# Shaping a nanobody against RsfS

A tryptophan on a strand of the ribosomal silencing factor RsfS, from Chloroflexota, marks the site studied here, which also takes in acidic residues and helical tyrosines. The binder is a 115-residue nanobody. All structures and outcomes below are computed, not measured.

Target sequence: MFIFVQNKEIILDTGKIARLIVDIAADKKAVDIVLLDIGKVTTLADYFVICEGNSDRQIKSIDEGIRKGLKEKDVKMLYHEGIAKSGWVLIDYGDIIVHIFSPEKREYYQLEALWRDATTLLKML

Starting nanobody: QVQLQESGGGLVQPGGSLRLSCAASGSISGIYMNGWYRQPPGKQREWVATIFAGGPPIYADSVKGRFAISRDNAKNTVYLQMNDLKPEDTAVYYCNAREGRQRSWGQGTQVTVSS

This is the structural model for those sequences.
């Protein structure tokens, strides 16, 4: 039956998309990249990708790189909020939420700590 | 599915203040993202502010320092305090909440800044 296979492929495709986001962030020299599997503990999303840029310019480069790379793969962005100058950019892909922080905002928010029951799939310094 | 109702809009002079409320009905304590958008006359809806549970809010450049989003979990209400209002702030203001993977939206409240 076609429906069950699509649900399984959507889950696998989401994980591949999340890892693509990590790869792009790393290519743009983001630091402390964390991929969290939150789908087991909340209905908010399947994954968070959380990373850090050391300057407004780098945060913008990470943000633009992720959005461009996912657009090339026909992954639709639902919402784009925040700005690099404020030290927090949020990109909402539905099943995946991407957070790009300045060091100061990452320390202040500590979003990883809110999801301490989540599985860390990948951590890249 | 959460239902949202905005209130507190109206006519105000430049330099004035308004406080918008976004009351949530139905569930939930599990809503981790709330926001405000606005649609100026003849323009597309634009992002104003977002508050993520457990963290400080983020704002569009055009409102930073003048607007403050806040959340009262006990009342299941999100607020937008708008100070030093300018004619450019004239718009229908919409609140949203991210319930699961989708956003729920209110019906909107009109804010008009005119002398």
């Amino acid at each position: 039956m076609f429906i069950f296979v699509q649900n399984k492929e959507i889950i696998l495709d989401t994980g591949k998309i999340a890892r693509l986001i990590v790869d792009i962030a790393a290519d743009k020299k983001a630091v402390d990249i964390v991929l969290l599997d939150i789908g087991k503990v909340t209905t908010l999303a399947d994954y968070f990708v959380i990373c850090e840029g050391n300057s407004d310019r780098q945060i913008k480069s990470i943000d633009e790189g992720i959005r461009k790379g996912l657009k090339e793969k026909d992954v639709k962005m639902l919402y784009h909020e925040g700005i690099a100058k404020s030290g927090w950019v949020l990109i909402d892909y539905g099943d995946i939420i991407v957070h790009i922080f300045s060091p100061e905002k990452r320390e202040y928010y500590q979003l990883e700590a809110l999801w301490r029951d989540a599985t860390t799939l990948l951590k890249m310094l | 599915q959460v239902q949202l109702q905005e209130s507190g809009g109206g006519l105000v002079q430049p330099g004035g203040s308004l406080r918008l409320s976004c009351a949530a009905s139905g569930s939930i304590s599990g809503i981790y993202m709330n926001g405000w958008y606005r649609q100026p006359p003849g323009k597309q809806r634009e992002w104003v502010a977002t508050i993520f549970a457990g963290g400080p809010p983020i704002y569009a450049d055009s409102v930073k320092g003048r607007f403050a989003i806040s959340r009262d979990n006990a009342k299941n209400t999100v607020y937008l305090q708008m100070n030093d209002l300018k004619p450019e702030d004239t718009a229908v203001y919409y609140c949203n909440a991210r319930e699961g993977r989708q956003r729920s939206w209110g019906q909107g409240t009109q804010v008009t800044v005119s002398s």

Numbering runs sequentially along each chain, without an antibody scheme. Changed residues belong to the binder, and the residues they touch to the target. Each variant is compared with the working design, the best so far.

## Asparagine in place of Gly54

Problem: Gly54, in CDR2, grazes the target's Leu114. Which is predicted to bind more strongly, the asparagine variant or the working design?

Solution: The working design, by far. The variant finds no reliable pose, and so faint an original contact cannot explain why.

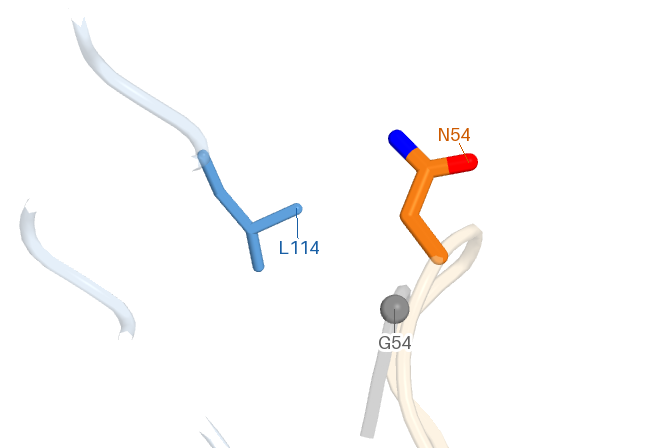
Asparagine in place of Gly54 near Leu114, with the old side chain gray, the new one orange and target residues blue. Dashes in these pictures mark polar contacts in a single prediction; some don't hold up in repeat predictions, and the text doesn't count them.

## Asparagine in place of Gly54, methionine of Ile58, aspartate of Gly100, lysine of Arg101

Problem: In CDR2, Gly54 grazes Leu114 and Ile58 rests on Trp88. In CDR3, Gly100 brushes Thr43 and Leu44, while Arg101 hydrogen-bonds to that loop's backbone and pairs with Asp46 and Asp95. Are these changes expected to enhance or reduce affinity?

Solution: They are expected to enhance it, and all carry forward. Met58 reaches Lys105 and Tyr109 as well as Trp88, Asp100 meets Thr43, and Lys101 keeps the salt bridges. Broader packing may help, but no single change can take credit. Asn54, unfavorable alone, is tolerated in this company.

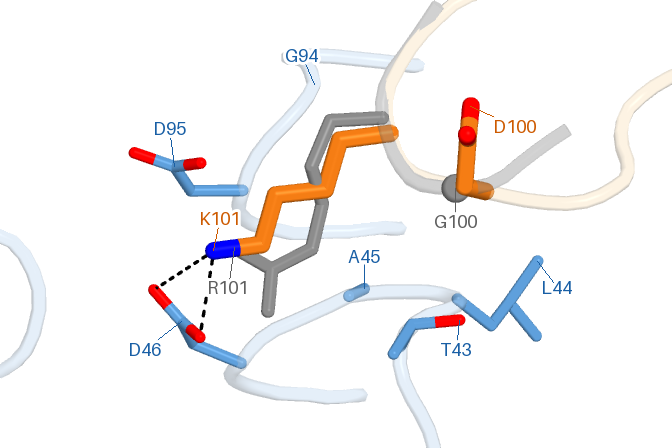
Lysine in place of Arg101 and aspartate in place of Gly100, beside Thr43, Asp46 and Asp95.

## Tyrosine in place of Arg103

Problem: Arg103, in CDR3, lies against Tyr79 and forms salt bridges with Glu81 and Asp92. Does tyrosine improve predicted binding?

Solution: No, it is a large regression. Tyrosine keeps Tyr79 and hydrogen-bonds to Asp92, but a neutral ring probably cannot replace a positive charge between acids.

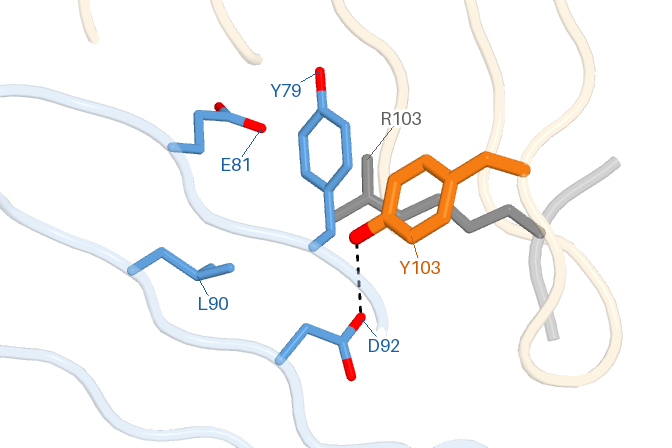
Tyrosine in place of Arg103, with Tyr79, Glu81 and Asp92.

## Aspartate in place of Arg98

Problem: Arg98, in CDR3, pairs with Asp92, touches Ile97 and hydrogen-bonds to the backbone of Leu44 and Gly94. How does aspartate rank against it in predicted binding?

Solution: The working design is far stronger, and the variant has no dependable pose. Aspartate is probably too short and repelled by Asp92.

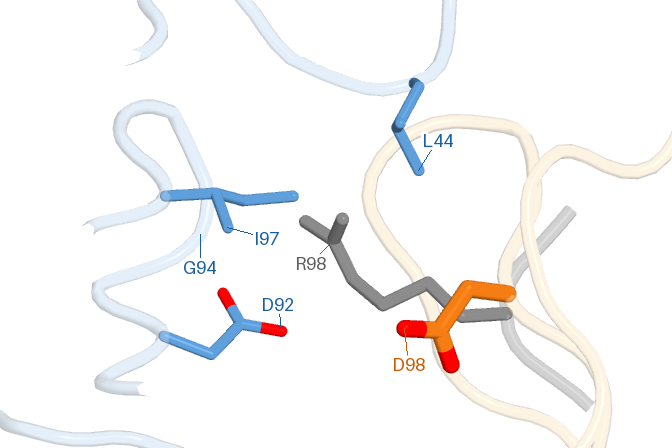
Aspartate in place of Arg98, with Leu44, Asp92 and Gly94.

## Threonine in place of Pro57

Problem: Pro57, in CDR2, makes no lasting target contact. Is threonine expected to raise or lower affinity?

Solution: It is expected to raise it, and the change is kept. Thr57's backbone takes over from the binder's Pro56 in hydrogen-bonding to Tyr109, and the binder's Phe52 reaches Leu111. Removing proline's constraint may let the loop settle better.

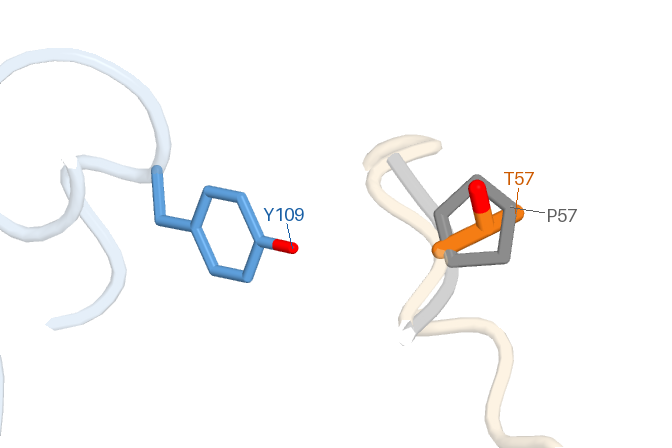
Threonine in place of Pro57, beside Tyr109.

## Tryptophan in place of Met58

Problem: Met58 now lies against Trp88 and Tyr109. Does tryptophan improve predicted binding?

Solution: Yes, and this becomes the working design. Trp58 covers Trp88 and Lys105, while the binder's Asn54 and Pro56 gain packing with Tyr109 and Tyr108, respectively. A broad, rigid ring plausibly suits the neighboring indole and lysine chain.

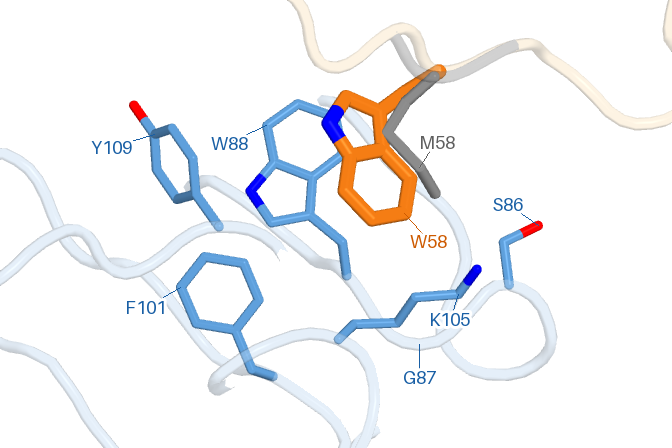
Tryptophan in place of Met58, with Trp88, Lys105 and Tyr109.

## Lysine in place of Glu99

Problem: Glu99, in CDR3, only skims Leu44. Which is predicted to bind more strongly, the lysine variant or the working design?

Solution: The working design, by a wide margin. Lys99 makes no stable contact, and the binder's Tyr32 loses Phe48, His99 and Leu111. The effect seems indirect, perhaps through loop shape.

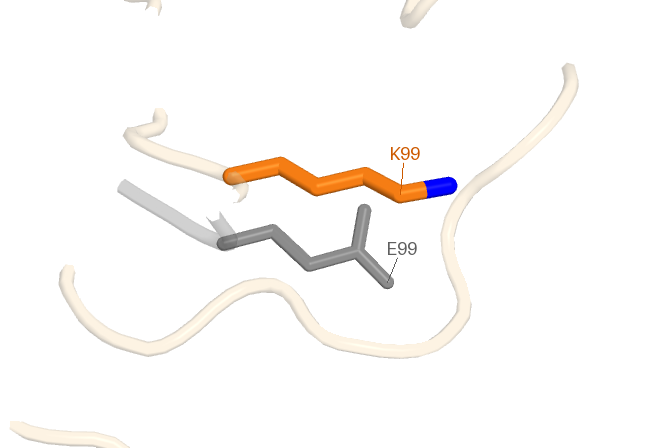
Lysine in place of Glu99, with no target residue close enough to draw.

## Asparagine in place of Phe52

Problem: Phe52, in CDR2, nestles against Trp88, His99 and Tyr109. Is asparagine expected to enhance or reduce affinity?

Solution: A sharp reduction is expected, with no convincing pose. A small polar side chain probably leaves this aromatic hollow unfilled.

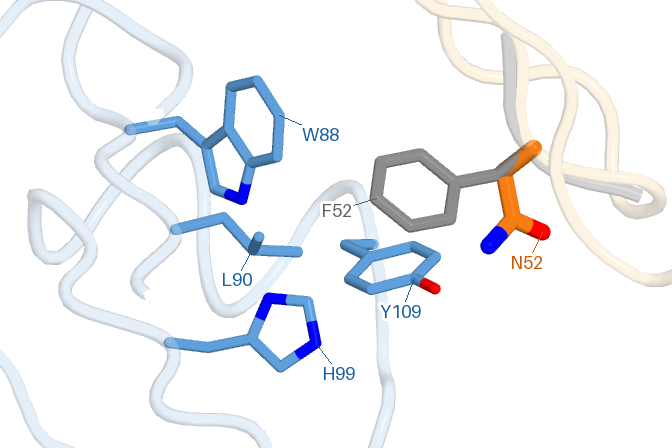
Asparagine in place of Phe52, overlaid on the working design's pose, with Trp88, His99 and Tyr109.

## Valine in place of Glu99

Problem: Glu99 has just its slight contact with Leu44. Does valine improve predicted binding?

Solution: No, it is a regression, though milder than with lysine. Val99 holds no target residue, and contacts leave the loss unexplained. Glutamate's charge may support the arginine-rich loop, which would fit reversal costing more than removal.

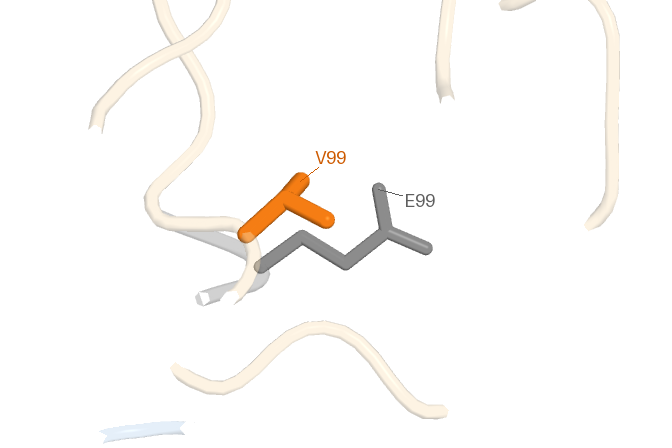
Valine in place of Glu99, with no target residue near enough to show.

## Alanine in place of Pro56

Problem: Pro56, in CDR2, rests on Tyr108 and Tyr109. Which side chain gives stronger predicted binding, alanine or proline?

Solution: Neither; they look equivalent, and proline stays. Ala56 keeps only Tyr109, while the binder's Phe52 shifts toward Leu90 and Leu111. Gains and losses may cancel.

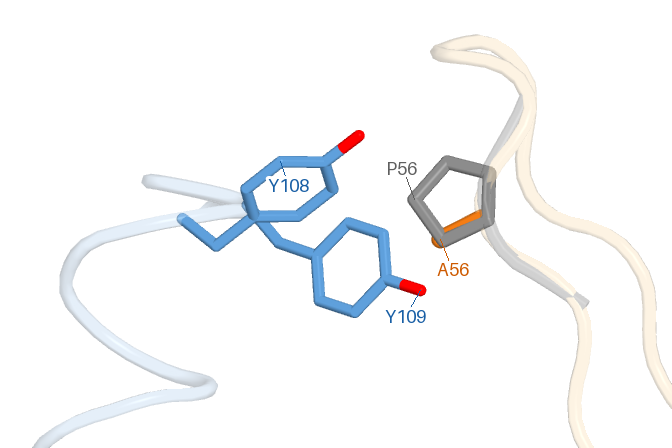
Alanine in place of Pro56, with Tyr108 and Tyr109.

## Asparagine in place of Lys101

Problem: Lys101 pairs with Asp46 and Asp95, and its backbone bonds to Leu44's. Is asparagine expected to strengthen or weaken binding?

Solution: It is expected to weaken it greatly. Asn101 makes backbone hydrogen bonds and bonds to Asp95, but the salt bridges vanish. Charge is probably what these aspartates require.

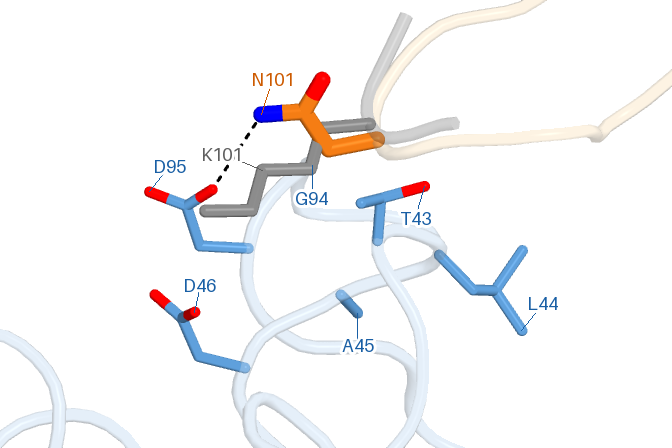
Asparagine in place of Lys101, with Leu44, Asp46 and Asp95.

## Methionine in place of Asn34

Problem: Asn34, in CDR1, has no persistent target contact. Does methionine improve predicted binding?

Solution: No; it is neither better nor worse, and asparagine stays. The binder's Tyr37 picks up Tyr79, but Met34 itself remains outside the interface, which likely explains the tie.

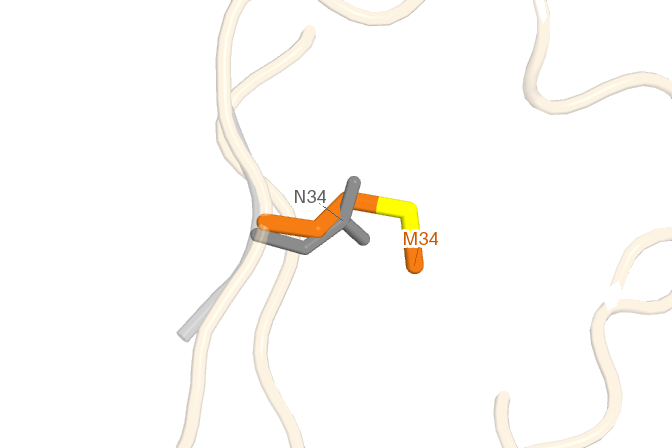
Methionine in place of Asn34, with no target residue within drawing range.

## Valine in place of Asn54, glutamate of Arg98, tyrosine of Asp100, lysine of Arg103

Problem: Asn54 hydrogen-bonds to Tyr109's backbone, Arg98 pairs with Asp92, Asp100 skims Thr43 and Leu44, and Arg103 bridges Glu81 and Asp92. How does this variant rank in predicted binding?

Solution: Far below the working design, without a trustworthy pose. Glutamate facing Asp92 echoes the earlier charge reversal, but the changes cannot be judged separately.

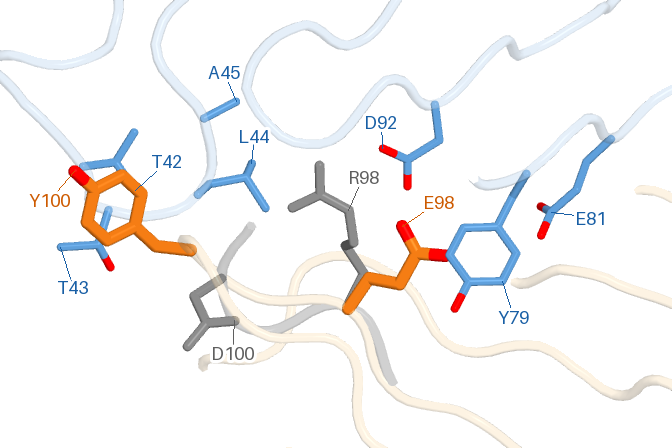
Glutamate in place of Arg98 and tyrosine in place of Asp100, overlaid on the working design's pose, with Thr43, Leu44 and Asp92.

## Tryptophan in place of Tyr32, lysine of Arg98, glutamate of Asp100, serine of Arg103

Problem: Tyr32, in CDR1, sits among Leu44, Phe48, Leu111 and Trp115 and hydrogen-bonds to His99 and Tyr109. Both arginines engage Asp92, and Asp100 brushes Thr43. Is affinity expected to rise or fall?

Solution: It is expected to fall steeply, and no firm pose emerges. Crowding at position 32, lysine's poorer hydrogen bonding and lost charge at 103 could each contribute.

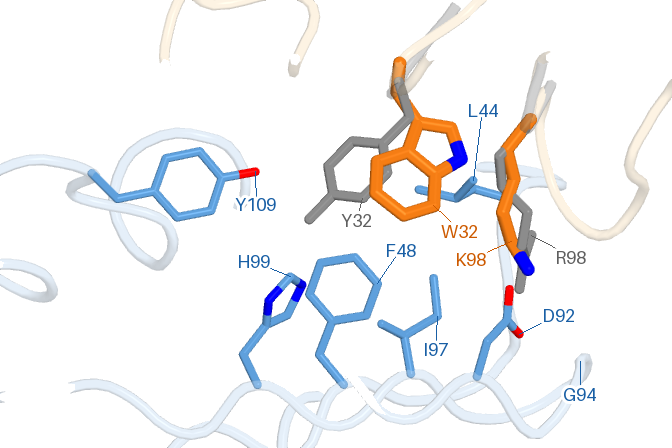
Tryptophan in place of Tyr32 and lysine in place of Arg98, overlaid on the working design's pose, with Phe48, Asp92 and His99.

## Tryptophan in place of Phe52

Problem: Phe52 contacts Trp88, His99 and Tyr109. Does a larger ring improve predicted binding?

Solution: No, it is a major regression. Trp52 keeps His99 and reaches Leu111, but loses Trp88 and Tyr109. Taken with the asparagine result, this suggests a hollow sized for phenylalanine.

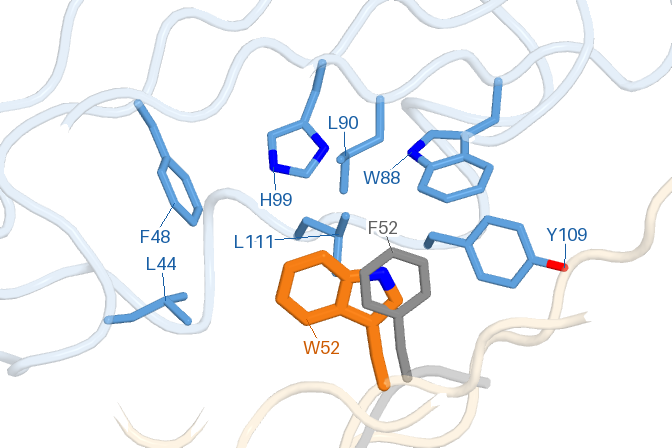
Tryptophan in place of Phe52, with Trp88, His99, Tyr109 and Leu111.

## Glutamine in place of Tyr32, leucine of Phe52, arginine of Lys101, leucine of Arg103

Problem: Tyr32 and Phe52 both meet His99 and Tyr109, Lys101 pairs with Asp46 and Asp95, and Arg103 with Glu81 and Asp92. Which is predicted to bind more strongly, this variant or the working design?

Solution: The working design, by far; the variant's placement is uncertain. Arg101 made its salt bridges in the starting design, so the lost rings and the neutral position 103 are likelier causes.

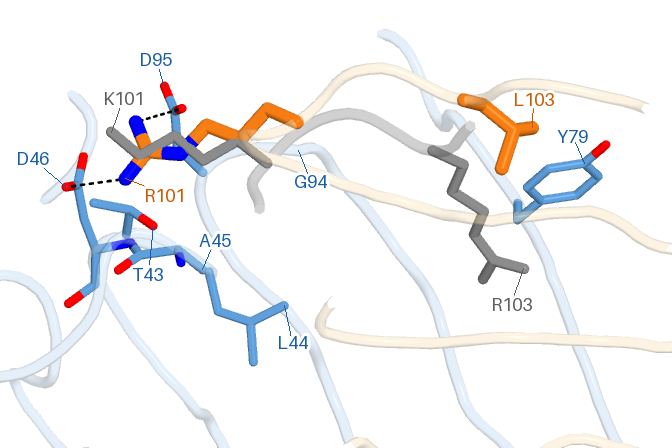
Arginine in place of Lys101 and leucine in place of Arg103, with Asp46, Tyr79 and Asp95.

## Phenylalanine in place of Arg103

Problem: Arg103 combines packing on Tyr79 with salt bridges to Glu81 and Asp92. Is phenylalanine expected to enhance or reduce affinity?

Solution: A large reduction is expected. Phe103 retains only Tyr79, probably leaving the acids short of a partner.

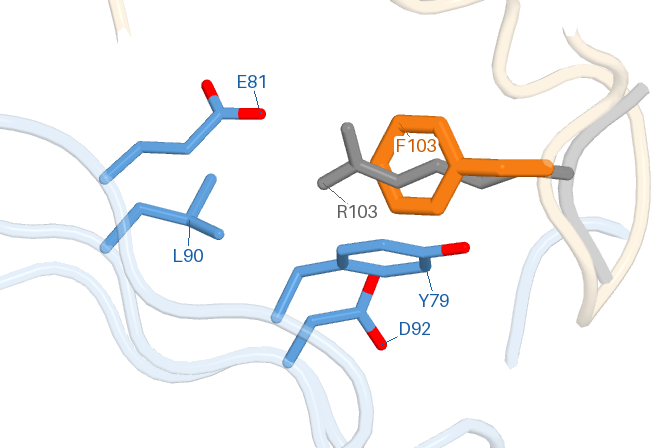
Phenylalanine in place of Arg103, with Tyr79, Glu81 and Asp92.

## Proline in place of Arg103

Problem: Arg103 extends along Tyr79 toward Glu81 and Asp92. Does compact, rigid proline improve predicted binding?

Solution: No, it is much worse. Pro103 touches Tyr79 but neither acid. Since large and small neutral residues fare alike, missing charge is the likely common cause.

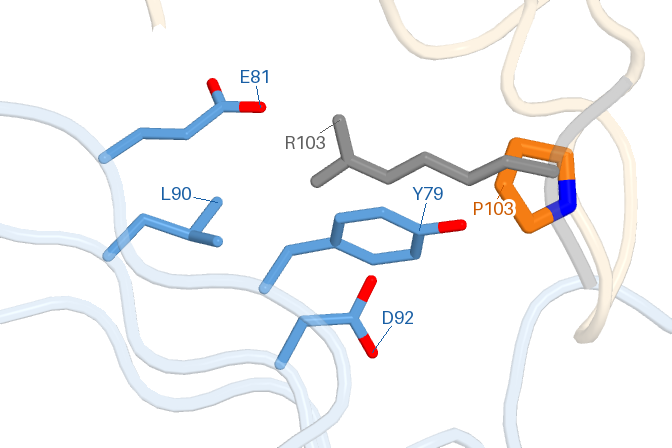
Proline in place of Arg103, with Tyr79, Glu81 and Asp92.

## Valine in place of Phe52, tryptophan of Pro56, histidine of Arg98, histidine of Lys101

Problem: Phe52 rests on Trp88, His99 and Tyr109, Pro56 on Tyr108 and Tyr109. Arg98 pairs with Asp92, Lys101 with Asp46 and Asp95. How does this variant rank in predicted binding?

Solution: The working design is far stronger. Val52 loses hold of the target, while Trp56 meets Tyr109 and Leu111. The histidines, usually uncharged, offer Asp92 and Asp95 hydrogen bonds instead of salt bridges. Several losses probably add up.

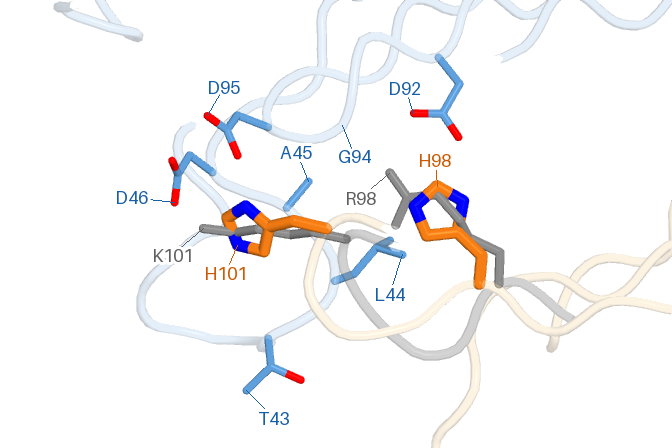
Histidine in place of both Arg98 and Lys101, with Asp46, Asp92 and Asp95.

## What RsfS wants from a binder

The best design overall carries Asn54, Thr57, Trp58, Asp100 and Lys101. It is predicted to bind far better than the start, with a confidently modelled interface.

Final nanobody: QVQLQESGGGLVQPGGSLRLSCAASGSISGIYMNGWYRQPPGKQREWVATIFANGPTWYADSVKGRFAISRDNAKNTVYLQMNDLKPEDTAVYYCNAREDKQRSWGQGTQVTVSS

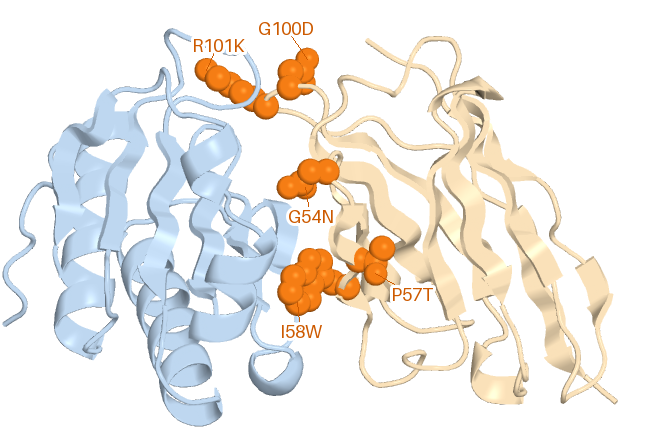
The final complex, with the target pale blue, the binder pale orange and side chains that differ from the start as orange spheres.

The predictions favor long, positive side chains on CDR3: arginine at 98 for the target's Asp92, lysine or arginine at 101 for Asp46 and Asp95, and arginine at 103 for Glu81 and Asp92.

They also favor fitted aromatics: phenylalanine at 52 and tryptophan at 58, both against the target's Trp88. The binder's Tyr32 fills the patch around Phe48 and Trp115, and its framework residues Tyr37 and Trp47 meet Glu81, though none of these is varied alone. Threonine is preferred to proline at 57, although its hydrogen bond does not persist in the final model. Position 56 tolerates alanine, and 34 methionine.

The predictions argue against neutral or acidic residues facing the target's acids, against resizing Phe52, and against replacing the binder's Glu99, which appears to matter despite hardly meeting the target.